Engineer: The target is a DUF427 domain-containing protein from Alcanivoracaceae, possibly just one domain of it, and the binder is an antibody Fv.

Target: MKAIWQGHVLAASNHVIFMGGQHFFPPESVRRNFLVPSERRTRDDWRGEICYFHLQSEDRQITDAAWYYPAPVDDVAAISGYIAFGEGVVIGH

Starting design: VH: QVQLQQPGSELVRPGASVKLSCKASGYTITSLFMHWVKQRPGQGLEWIGNIDPRKGRINYNEKFKRKATLTVDTSSNTAYMELSSLTSEDSAVYFCTVNLNRYWGQGTSVTVSS VL: DVVMTQTPLSLPVSLGDQASISCRSSQSLLHPQTLIMLHWYLQKPGQSPKLLIYKASNRASGVPDRFSGSGSGTDFTLKISRVEAEDLGVYFCSQTFRSPHTFGGGTKLEIK

In silico complex, binder last:
């Protein structure tokens, strides 16, 4: 399974977790050169604190378009540190 | 090819305000955060703040929060920084920069003289 | 604020020498997701800074391979394997991990 943005492969893994309509990629499968830490933090009522990244290439940045749960609640602990993508990212094989 | 164009110099009087422009080309200005950086001789580089031109969110260095006002005009693809209540301490070169300071304008030299 | 300390302040060299510039941060720049938001720039007189190295070790497009960056946590190094005349100027490190973003004080690379 791959996450693609502007023709770039952001992540590729056979160990993606699908949960709540979102694809969560193992952190080691994600290309770090496209990630910029965001200062934004929010809280999901059901899973816990959410930390964000901007997606950035040489000529474009999409604000808060990737995220992860650093310490999710026990019943979704499997996605701890896994990265999901949003706006502008296409998930496929 | 991202390019940022700034006017070369501005001469202003103490106590006045000046509005510095940064015209973007090679990309749509809403695609990247715009940052502003001050450089005085002997003082090095200081980050003033940034603006997310898509959401309008502004983050200021607390040191400049009462000095600088950041705006963007998406129709002209141009970012602005207004400096208020100018003193000699504001005489510096001011750069606009995008993409984690990958692309820089040439800088505007602001001279505050009585 | 994260304080960025560069050493040396001035680095006199002969052409062809190896040069090494140090940058230390007052706080770790290591993100929990293993990102390092530490960057290096060269500024020549009358010019804007030019990005050399981003995220500690990545050369920007068009930067010669004689430039390399390394380090993690609080200690970072820029190396120039064989200094050329076009490399002379002032080198800055910066961090973009914590607000406000901050710069080192600069290192002037100059001819002996």
């Amino acid at each position: 399974m791959k996450a693609i943005w502007q023709g770039h492969v952001l992540a590729a893994s056979n160990h993606v977790i699908f949960m709540g309509g979102q694809h969560f990629f193992p952190p080691e499968s994600v290309r770090r050169n496209f990630l910029v830490p965001s200062e934004r933090r929010t809280r999901d009522d059901w899973r816990g604190e959410i930390c964000y990244f901007h997606l950035q290439s040489e000529d474009r940045q999409i604000t808060d378009a990737a995220w992860y749960y650093p310490a999710p609640v026990d019943d979704v602990a499997a996605i701890s540190g896994y990265i999901a993508f949003g706006e502008g990212v296409v998930i496929g094989h | 090819q991202v390019q940022l164009q700034q006017p070369g110099s501005e001469l202003v009087r103490p106590g006045a305000s000046v509005k510095l422009s940064c015209k973007a080309s090679g990309y749509t200005i809403t695609s990247l955060f715009m940052h502003w950086v001050k450089q005085r001789p002997g003082q090095g580089l200081e980050w003033i703040g940034n603006i997310d031109p898509r959401k309008g969110r502004i983050n200021y260095n607390e040191k400049f929060k009462r000095k600088a006002t950041l705006t963007v005009d998406t129709s002209s693809n141009t970012a602005y920084m207004e400096l208020s209540s100018l003193t000699s301490e504001d005489s510096a070169v001011y750069f606009c920069t995008v993409n984690l300071n990958r692309y820089w304008g040439q800088g505007t030299s602001v001279t505050v003289s009585s | 604020d994260v304080v960025m300390t560069q050493t040396p302040l001035s680095l006199p060299v002969s052409l062809g020498d190896q040069a090494s510039i140090s940058c230390r941060s007052s706080q770790s720049l290591l993100h929990p997701q293993t990102l390092i938001m530490l960057h290096w720039y060269l500024q020549k007189p009358g010019q804007s800074p030019k990005l050399l190295i981003y995220k500690a070790s990545n050369r920007a497009s068009g930067v010669p391979d004689r430039f390399s960056g390394s380090g993690s946590g609080t200690d970072f190094t820029l190396k120039i394997s064989r200094v050329e005349a076009e490399d002379l100027g002032v080198y800055f490190c910066s961090q973009t991990f914590r607000s406000p973003h901050t710069f080192g004080g600069g290192t002037k690379l100059e001819i002996k």

Where does the antibody sit?

Analyst: On strands carrying target L35 to P37, F53, R60 to I62 and Y68, and on neighbouring helices and loops. VH covers target Q56 to T63 and reaches E87, while VL covers a hydrophobic patch around target P37 and F53. Numbering is sequential along each chain. All structures and binding outcomes here are computed predictions, not measurements.

Engineer: The first mutant has K to Q at VH position 55 and M to Y at VL position 37. The lysine rests against target T63, the methionine against target P37. Does this hurt binding?

Analyst: Yes, predicted binding falls sharply, and no reliable pose emerges. Tyrosine may be too bulky beside target P37, or the lysine's charge may matter.

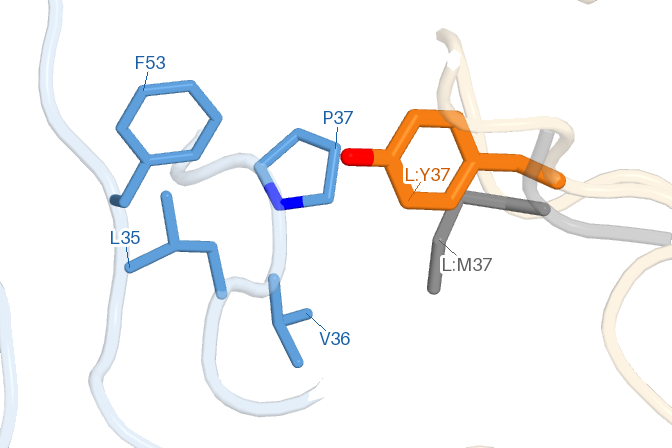
M to Y at VL position 37 near target L35, V36, P37 and F53, with the old side chain gray, the new one orange and target residues blue. Dashes in these pictures mark polar contacts in a single prediction; the text follows the consensus of the predictions, so the two can differ.

Engineer: VL L30, in CDR-L1, has no consistent target contact. Is L to S at that position expected to increase affinity?

Analyst: No, a large decrease is expected, and the antibody's placement becomes uncertain. Contacts don't explain it, though the leucine may support the loop's shape.

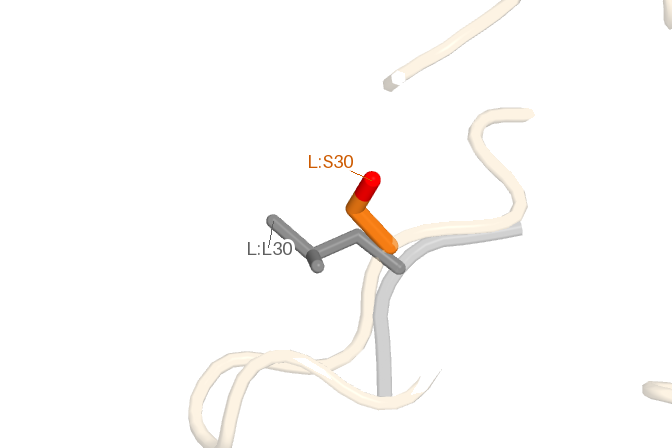
L to S at VL position 30, overlaid on the earlier pose, with no target residue close enough to draw.

Engineer: Next are L to V at VH position 100 and Q to Y at VL position 33. The leucine touches target V36. The glutamine lies against target F53 and Y68 and hydrogen-bonds with R32 and G81. Should these go into affinity maturation?

Analyst: Yes, they boost predicted binding, making this the best design so far. VH V100 only grazes target Q56, while VL Y33 meets target P27, F53 and Y68. An aromatic ring plausibly suits that hydrophobic patch, though either swap could contribute.

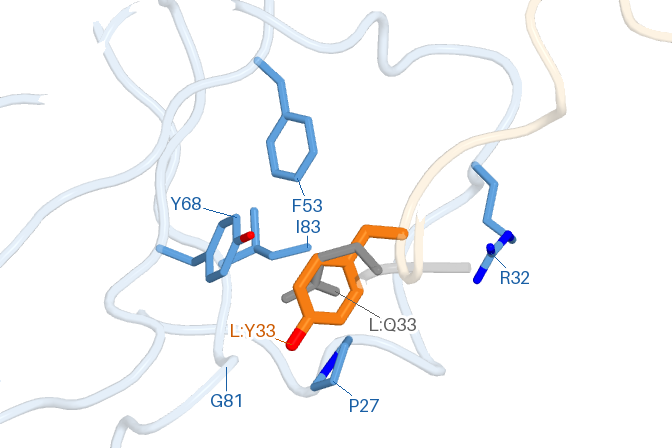
Q to Y at VL position 33, among target P27, F53, Y68 and I83.

Engineer: Take R to L at VH position 57 with T to P at VL position 34. The arginine forms a salt bridge with target D64 but sits near R40. The threonine touches target L35, P37 and F53, and its backbone hydrogen-bonds to R32. Does binding suffer?

Analyst: Yes, it is predicted to weaken, with no dependable pose. Proline removes a backbone hydrogen-bond donor and may distort CDR-L1, but its effect can't be separated from the leucine's.

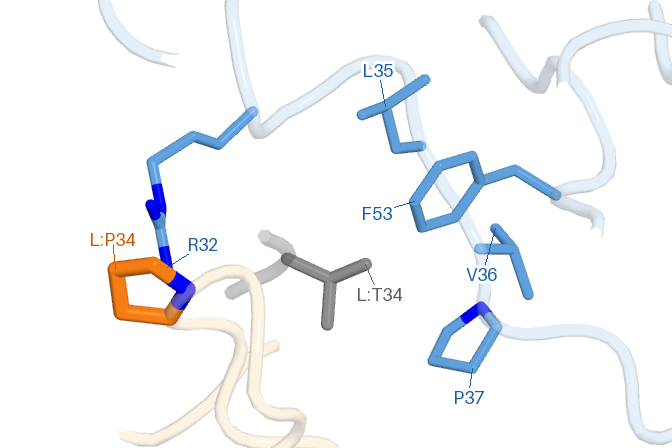
T to P at VL position 34, overlaid on the earlier pose beside target R32, L35, P37 and F53.

Engineer: What about Y to Q at VL position 33 with R to L at VL position 98? The tyrosine contacts target P27, F53 and Y68, and the arginine brushes target E39. Is higher affinity expected?

Analyst: No, a steep drop is expected, without a clear binding arrangement. Losing the ring's packing is a plausible cause, although the arginine goes too.

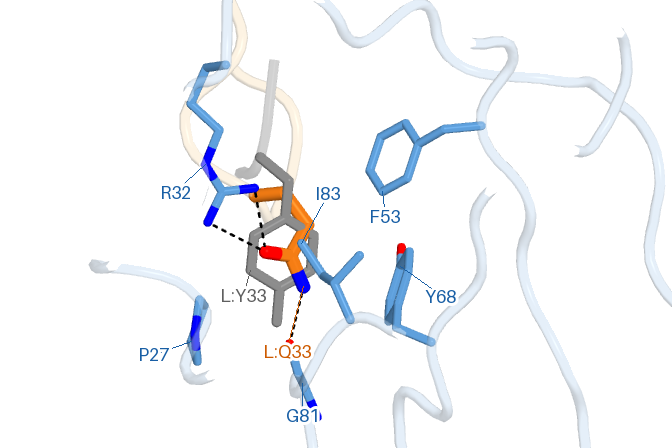
Y to Q at VL position 33, near target P27, F53 and Y68.

Engineer: Now S to N at VH position 31 and L to I at VL position 35. The serine touches target R60 and pairs backbones with Q61, and the leucine rests on target R32 and N33. Should we take these forward?

Analyst: No, they badly undermine modelled binding and leave the pose unresolved. Isoleucine branches nearer the backbone and might crowd its loop, or asparagine might fit poorly beside target R60.

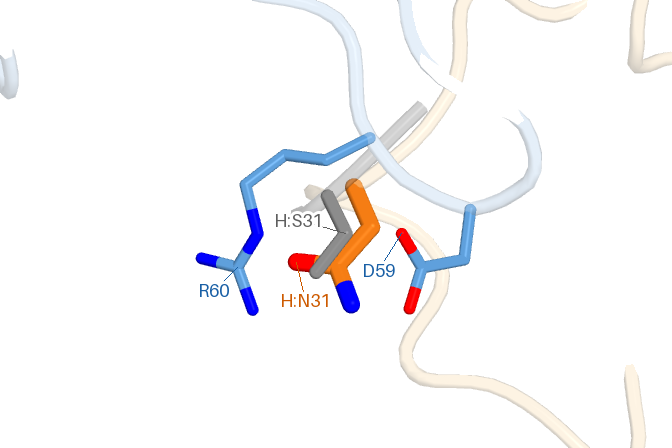
S to N at VH position 31, beside target D59 and R60.

Engineer: In VH, take F to Y at position 33 and N to D at position 99. The phenylalanine contacts target Q61 and T63, and the asparagine hydrogen-bonds to target Q56 and the E58 backbone. Do these hurt?

Analyst: Yes, severely in the prediction, which finds no convincing pose. Aspartate lacks asparagine's donor group and brings negative charge toward target E58 and D59. That is a likely cost, though the added hydroxyl could also interfere.

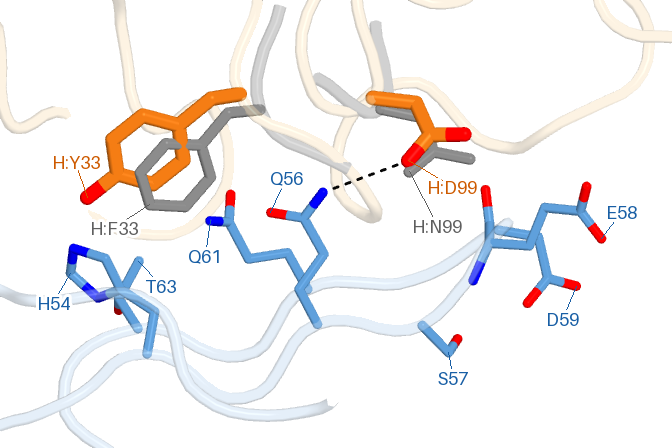
F to Y at VH position 33 and N to D at VH position 99, with target Q56, E58, Q61 and T63.

Engineer: Consider S to H at VH position 31 and M to Q at VL position 37. The serine meets target R60 and Q61, the methionine target V36 and P37. Is affinity expected to rise?

Analyst: Yes, a large increase is expected, and both swaps join the best design so far. VH H31 keeps the serine's contacts and adds a hydrogen bond to target R60, while VL Q37 still touches target P37. VH F33 also reaches target H54. The new bond may help, but neither swap is tested alone.

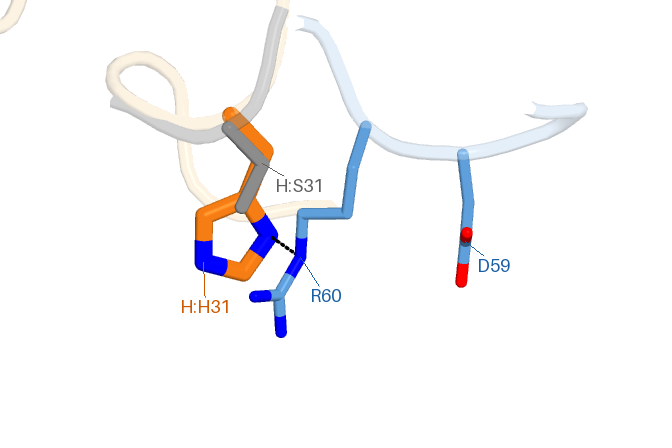
S to H at VH position 31, beside target D59 and R60.

Engineer: In VL, next come T to N at position 34 and Y to R at framework position 54. The threonine lies against target L35, V36, P37 and F53, while the tyrosine has no lasting contact. Are they worth including?

Analyst: No, they reduce predicted binding. VL R54 gains a salt bridge with target E58, but VL N34 loses the threonine's contacts. The lost packing probably outweighs the new charge pair.

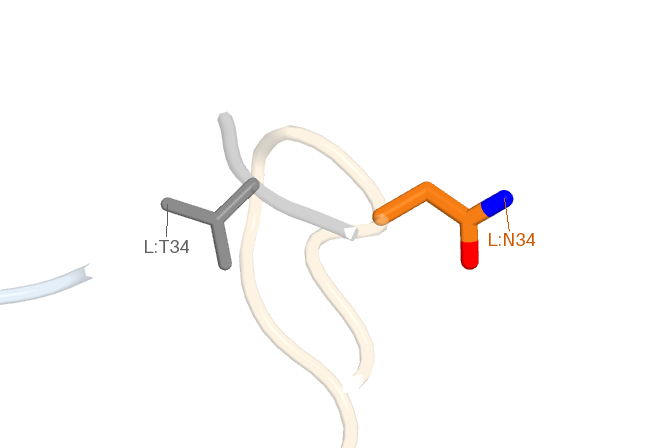
T to N at VL position 34, with the old binder overlaid on the new pose and no target residue close enough to draw.

Engineer: VL H101, in CDR-L3, makes no regular contact with the target. Does H to N there hurt?

Analyst: No, predicted binding is essentially unchanged. Asparagine doesn't engage the target either, which probably explains it. The histidine stays.

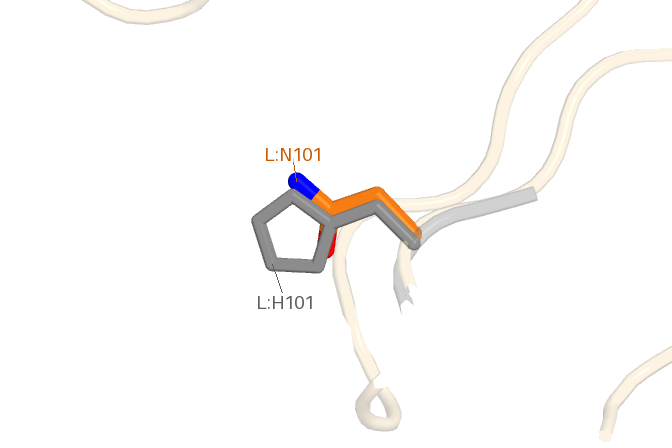
H to N at VL position 101, with no target residue within drawing range.

Engineer: Now P to W at VL position 32 and T to W at VL position 34. The proline skims target R32, and the threonine sits on target L35 to P37 and F53. Is an affinity gain expected?

Analyst: No, a large loss is expected, with no trustworthy pose. Two bulky rings may overcrowd CDR-L1, and removing proline may loosen its shape.

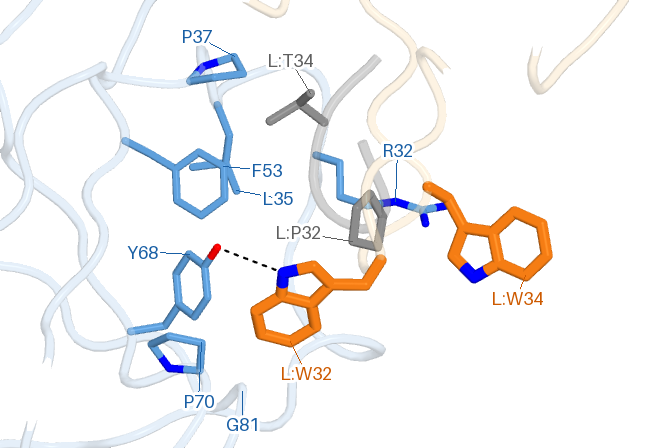
P to W at VL position 32 and T to W at VL position 34, near target R32, L35, P37 and F53.

Engineer: In VH, what of F to L at position 33 with R to K at position 54? The phenylalanine contacts target H54, Q61 and T63, and the arginine pairs with target E87. Should they go in?

Analyst: They are optional, as modelled binding seems unaffected, and this mutant isn't kept. The leucine holds target Q61 and T63 but loses H54, and the lysine preserves the salt bridge. Most of the useful chemistry apparently survives.

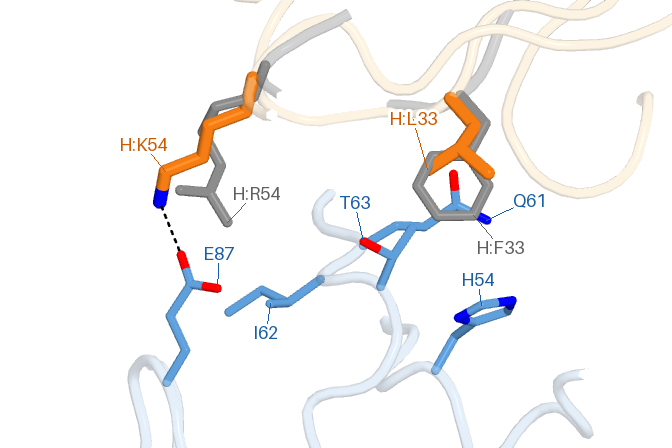
F to L at VH position 33 and R to K at VH position 54, with target H54, Q61, T63 and E87.

Engineer: Suppose R to K at VH position 54 comes with T to S at VH position 28. The arginine pairs with target E87, and the threonine has no stable contact. Does that harm binding?

Analyst: No, it is predicted to help, and both enter the best design so far. The lysine keeps the salt bridge and the serine stays off the target, so contacts don't explain the gain.

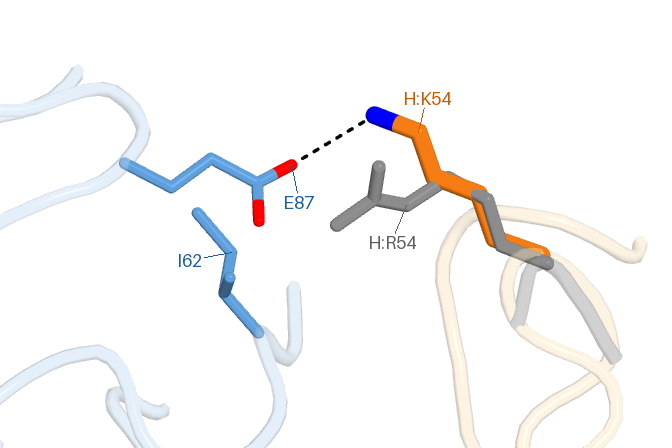
R to K at VH position 54, near target I62 and E87.

Engineer: Next in VH are F to W at position 33 and R to K at position 102. The phenylalanine meets target H54, Q61 and T63, and the arginine just reaches target E58. Is tighter binding expected?

Analyst: No real change is expected, so neither is kept. The tryptophan hydrogen-bonds to target T63 but loses H54, and the lysine forms a salt bridge with target E58. The new polar contacts may merely offset lost packing and displaced water.

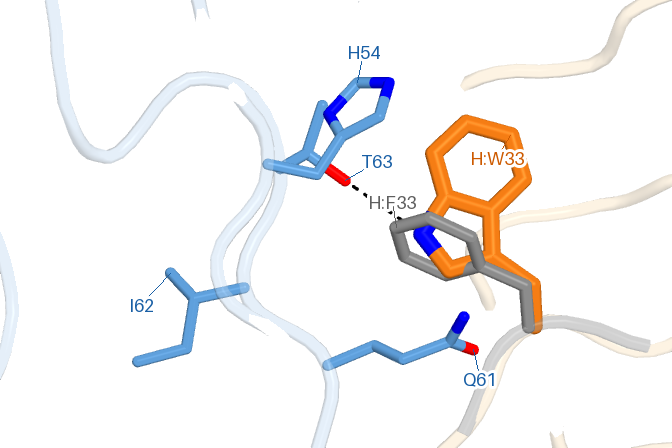
F to W at VH position 33, beside target H54, Q61, I62 and T63.

Engineer: VH R57 touches target T63, pairs with D64 and lies near R40. Should R to Y at position 57 go into maturation?

Analyst: Yes, this single swap improves predicted binding and gives the best design so far. Tyrosine still rests on target T63 but gives up the salt bridge. Relieving repulsion from target R40 while keeping that packing seems to be worth more.

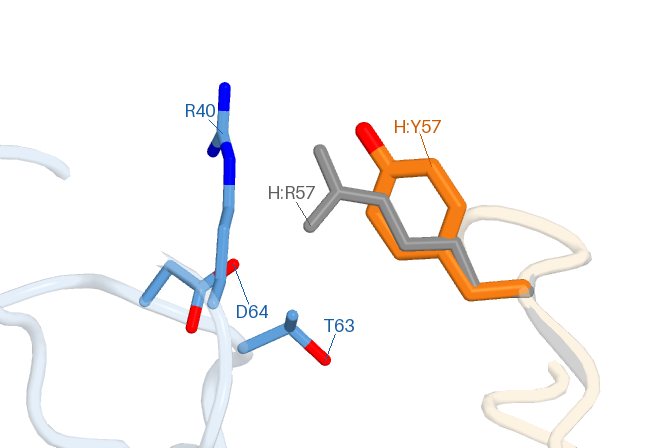
R to Y at VH position 57, near target R40, T63 and D64.

Engineer: Take N to S at VH position 99 and F to Y at VL position 97. The asparagine hydrogen-bonds to the backbone of target E58, and the phenylalanine leans on target P37. Do they hurt?

Analyst: No, computed binding is about the same, and neither is adopted. Both contacts persist, presumably because serine can still donate a hydrogen bond and tyrosine retains the ring.

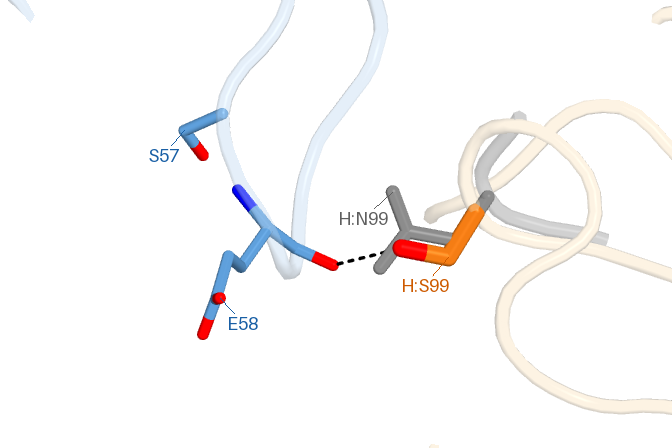
N to S at VH position 99, beside target S57 and E58.

Engineer: In VL, consider Y to A at position 33 and Q to M at position 37. The tyrosine now touches target P27, F53, Y68, G81 and I83 and hydrogen-bonds to the G81 backbone. The glutamine touches target P37. Is affinity expected to increase?

Analyst: No, a large decrease is expected. Alanine manages only contact with target F53 and a backbone bond to R32. Methionine keeps target P37, but VL T34 loses target L35, V36 and P37. The missing ring probably anchors the loop, though the methionine may share the blame.

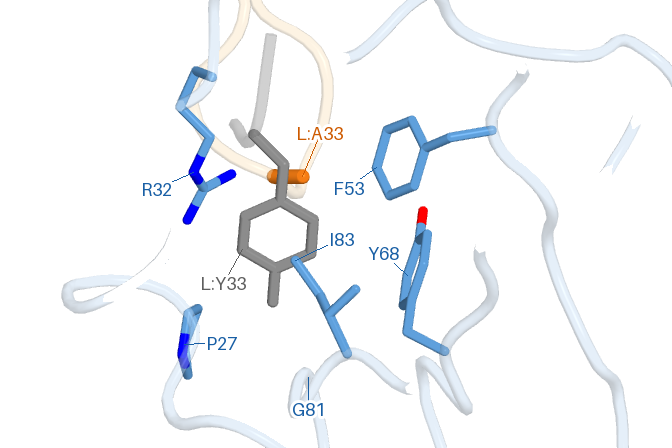
Y to A at VL position 33, among target P27, F53, Y68, G81 and I83.

Engineer: What about F to W at VH position 33 with F to S at VL position 97? The VH ring contacts target H54, Q61 and T63, the VL ring target P37. Should these advance?

Analyst: No, they weaken predicted binding. Tryptophan again trades target H54 for a hydrogen bond to T63, while serine scarcely reaches target P37. Since tryptophan is tolerated in another pairing, losing the VL ring is the likelier cause.

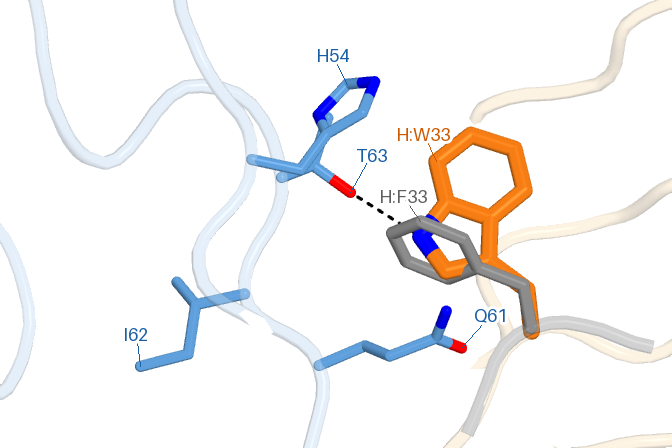
F to W at VH position 33, with target H54, Q61, I62 and T63.

Engineer: Which design is best overall?

Analyst: The one whose VH carries T to S at position 28, S to H at 31, R to K at 54, R to Y at 57 and L to V at 100, and whose VL carries Q to Y at 33 and M to Q at 37. Its predicted binding is far better than the starting design's, and its interface is modelled with confidence.

Final design: VH: QVQLQQPGSELVRPGASVKLSCKASGYSITHLFMHWVKQRPGQGLEWIGNIDPKKGYINYNEKFKRKATLTVDTSSNTAYMELSSLTSEDSAVYFCTVNVNRYWGQGTSVTVSS VL: DVVMTQTPLSLPVSLGDQASISCRSSQSLLHPYTLIQLHWYLQKPGQSPKLLIYKASNRASGVPDRFSGSGSGTDFTLKISRVEAEDLGVYFCSQTFRSPHTFGGGTKLEIK

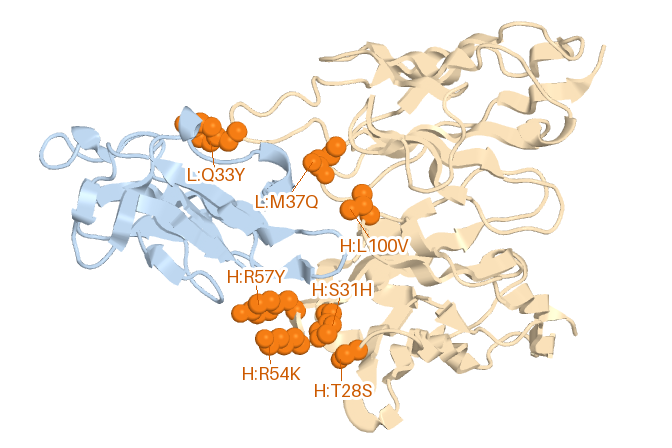
The whole final complex, with the target pale blue, the binder pale orange and side chains that differ from the start as orange spheres.

Engineer: So what does this target want from a binder?

Analyst: In VL, the predictions favor close packing: tyrosine at position 33 against target P27, F53, Y68 and I83, a compact threonine at 34, and glutamine at 37 and an aromatic ring at 97 beside target P37.

In VH, they favor histidine at 31 against target R60 and Q61, a hydrophobic side chain at 33 over target Q61 and T63, and positive charge at 54 and 55 facing target E87. They also favor tyrosine over arginine at 57, near target R40, and a neutral hydrogen-bond donor at 99 for the backbone of target E58.

They disfavor serine in place of VL L30. Less certainly, since these swaps come in pairs, they also argue against aspartate at VH 99, removing the rings at VL 33 or 97, and adding bulk or proline around VL 34.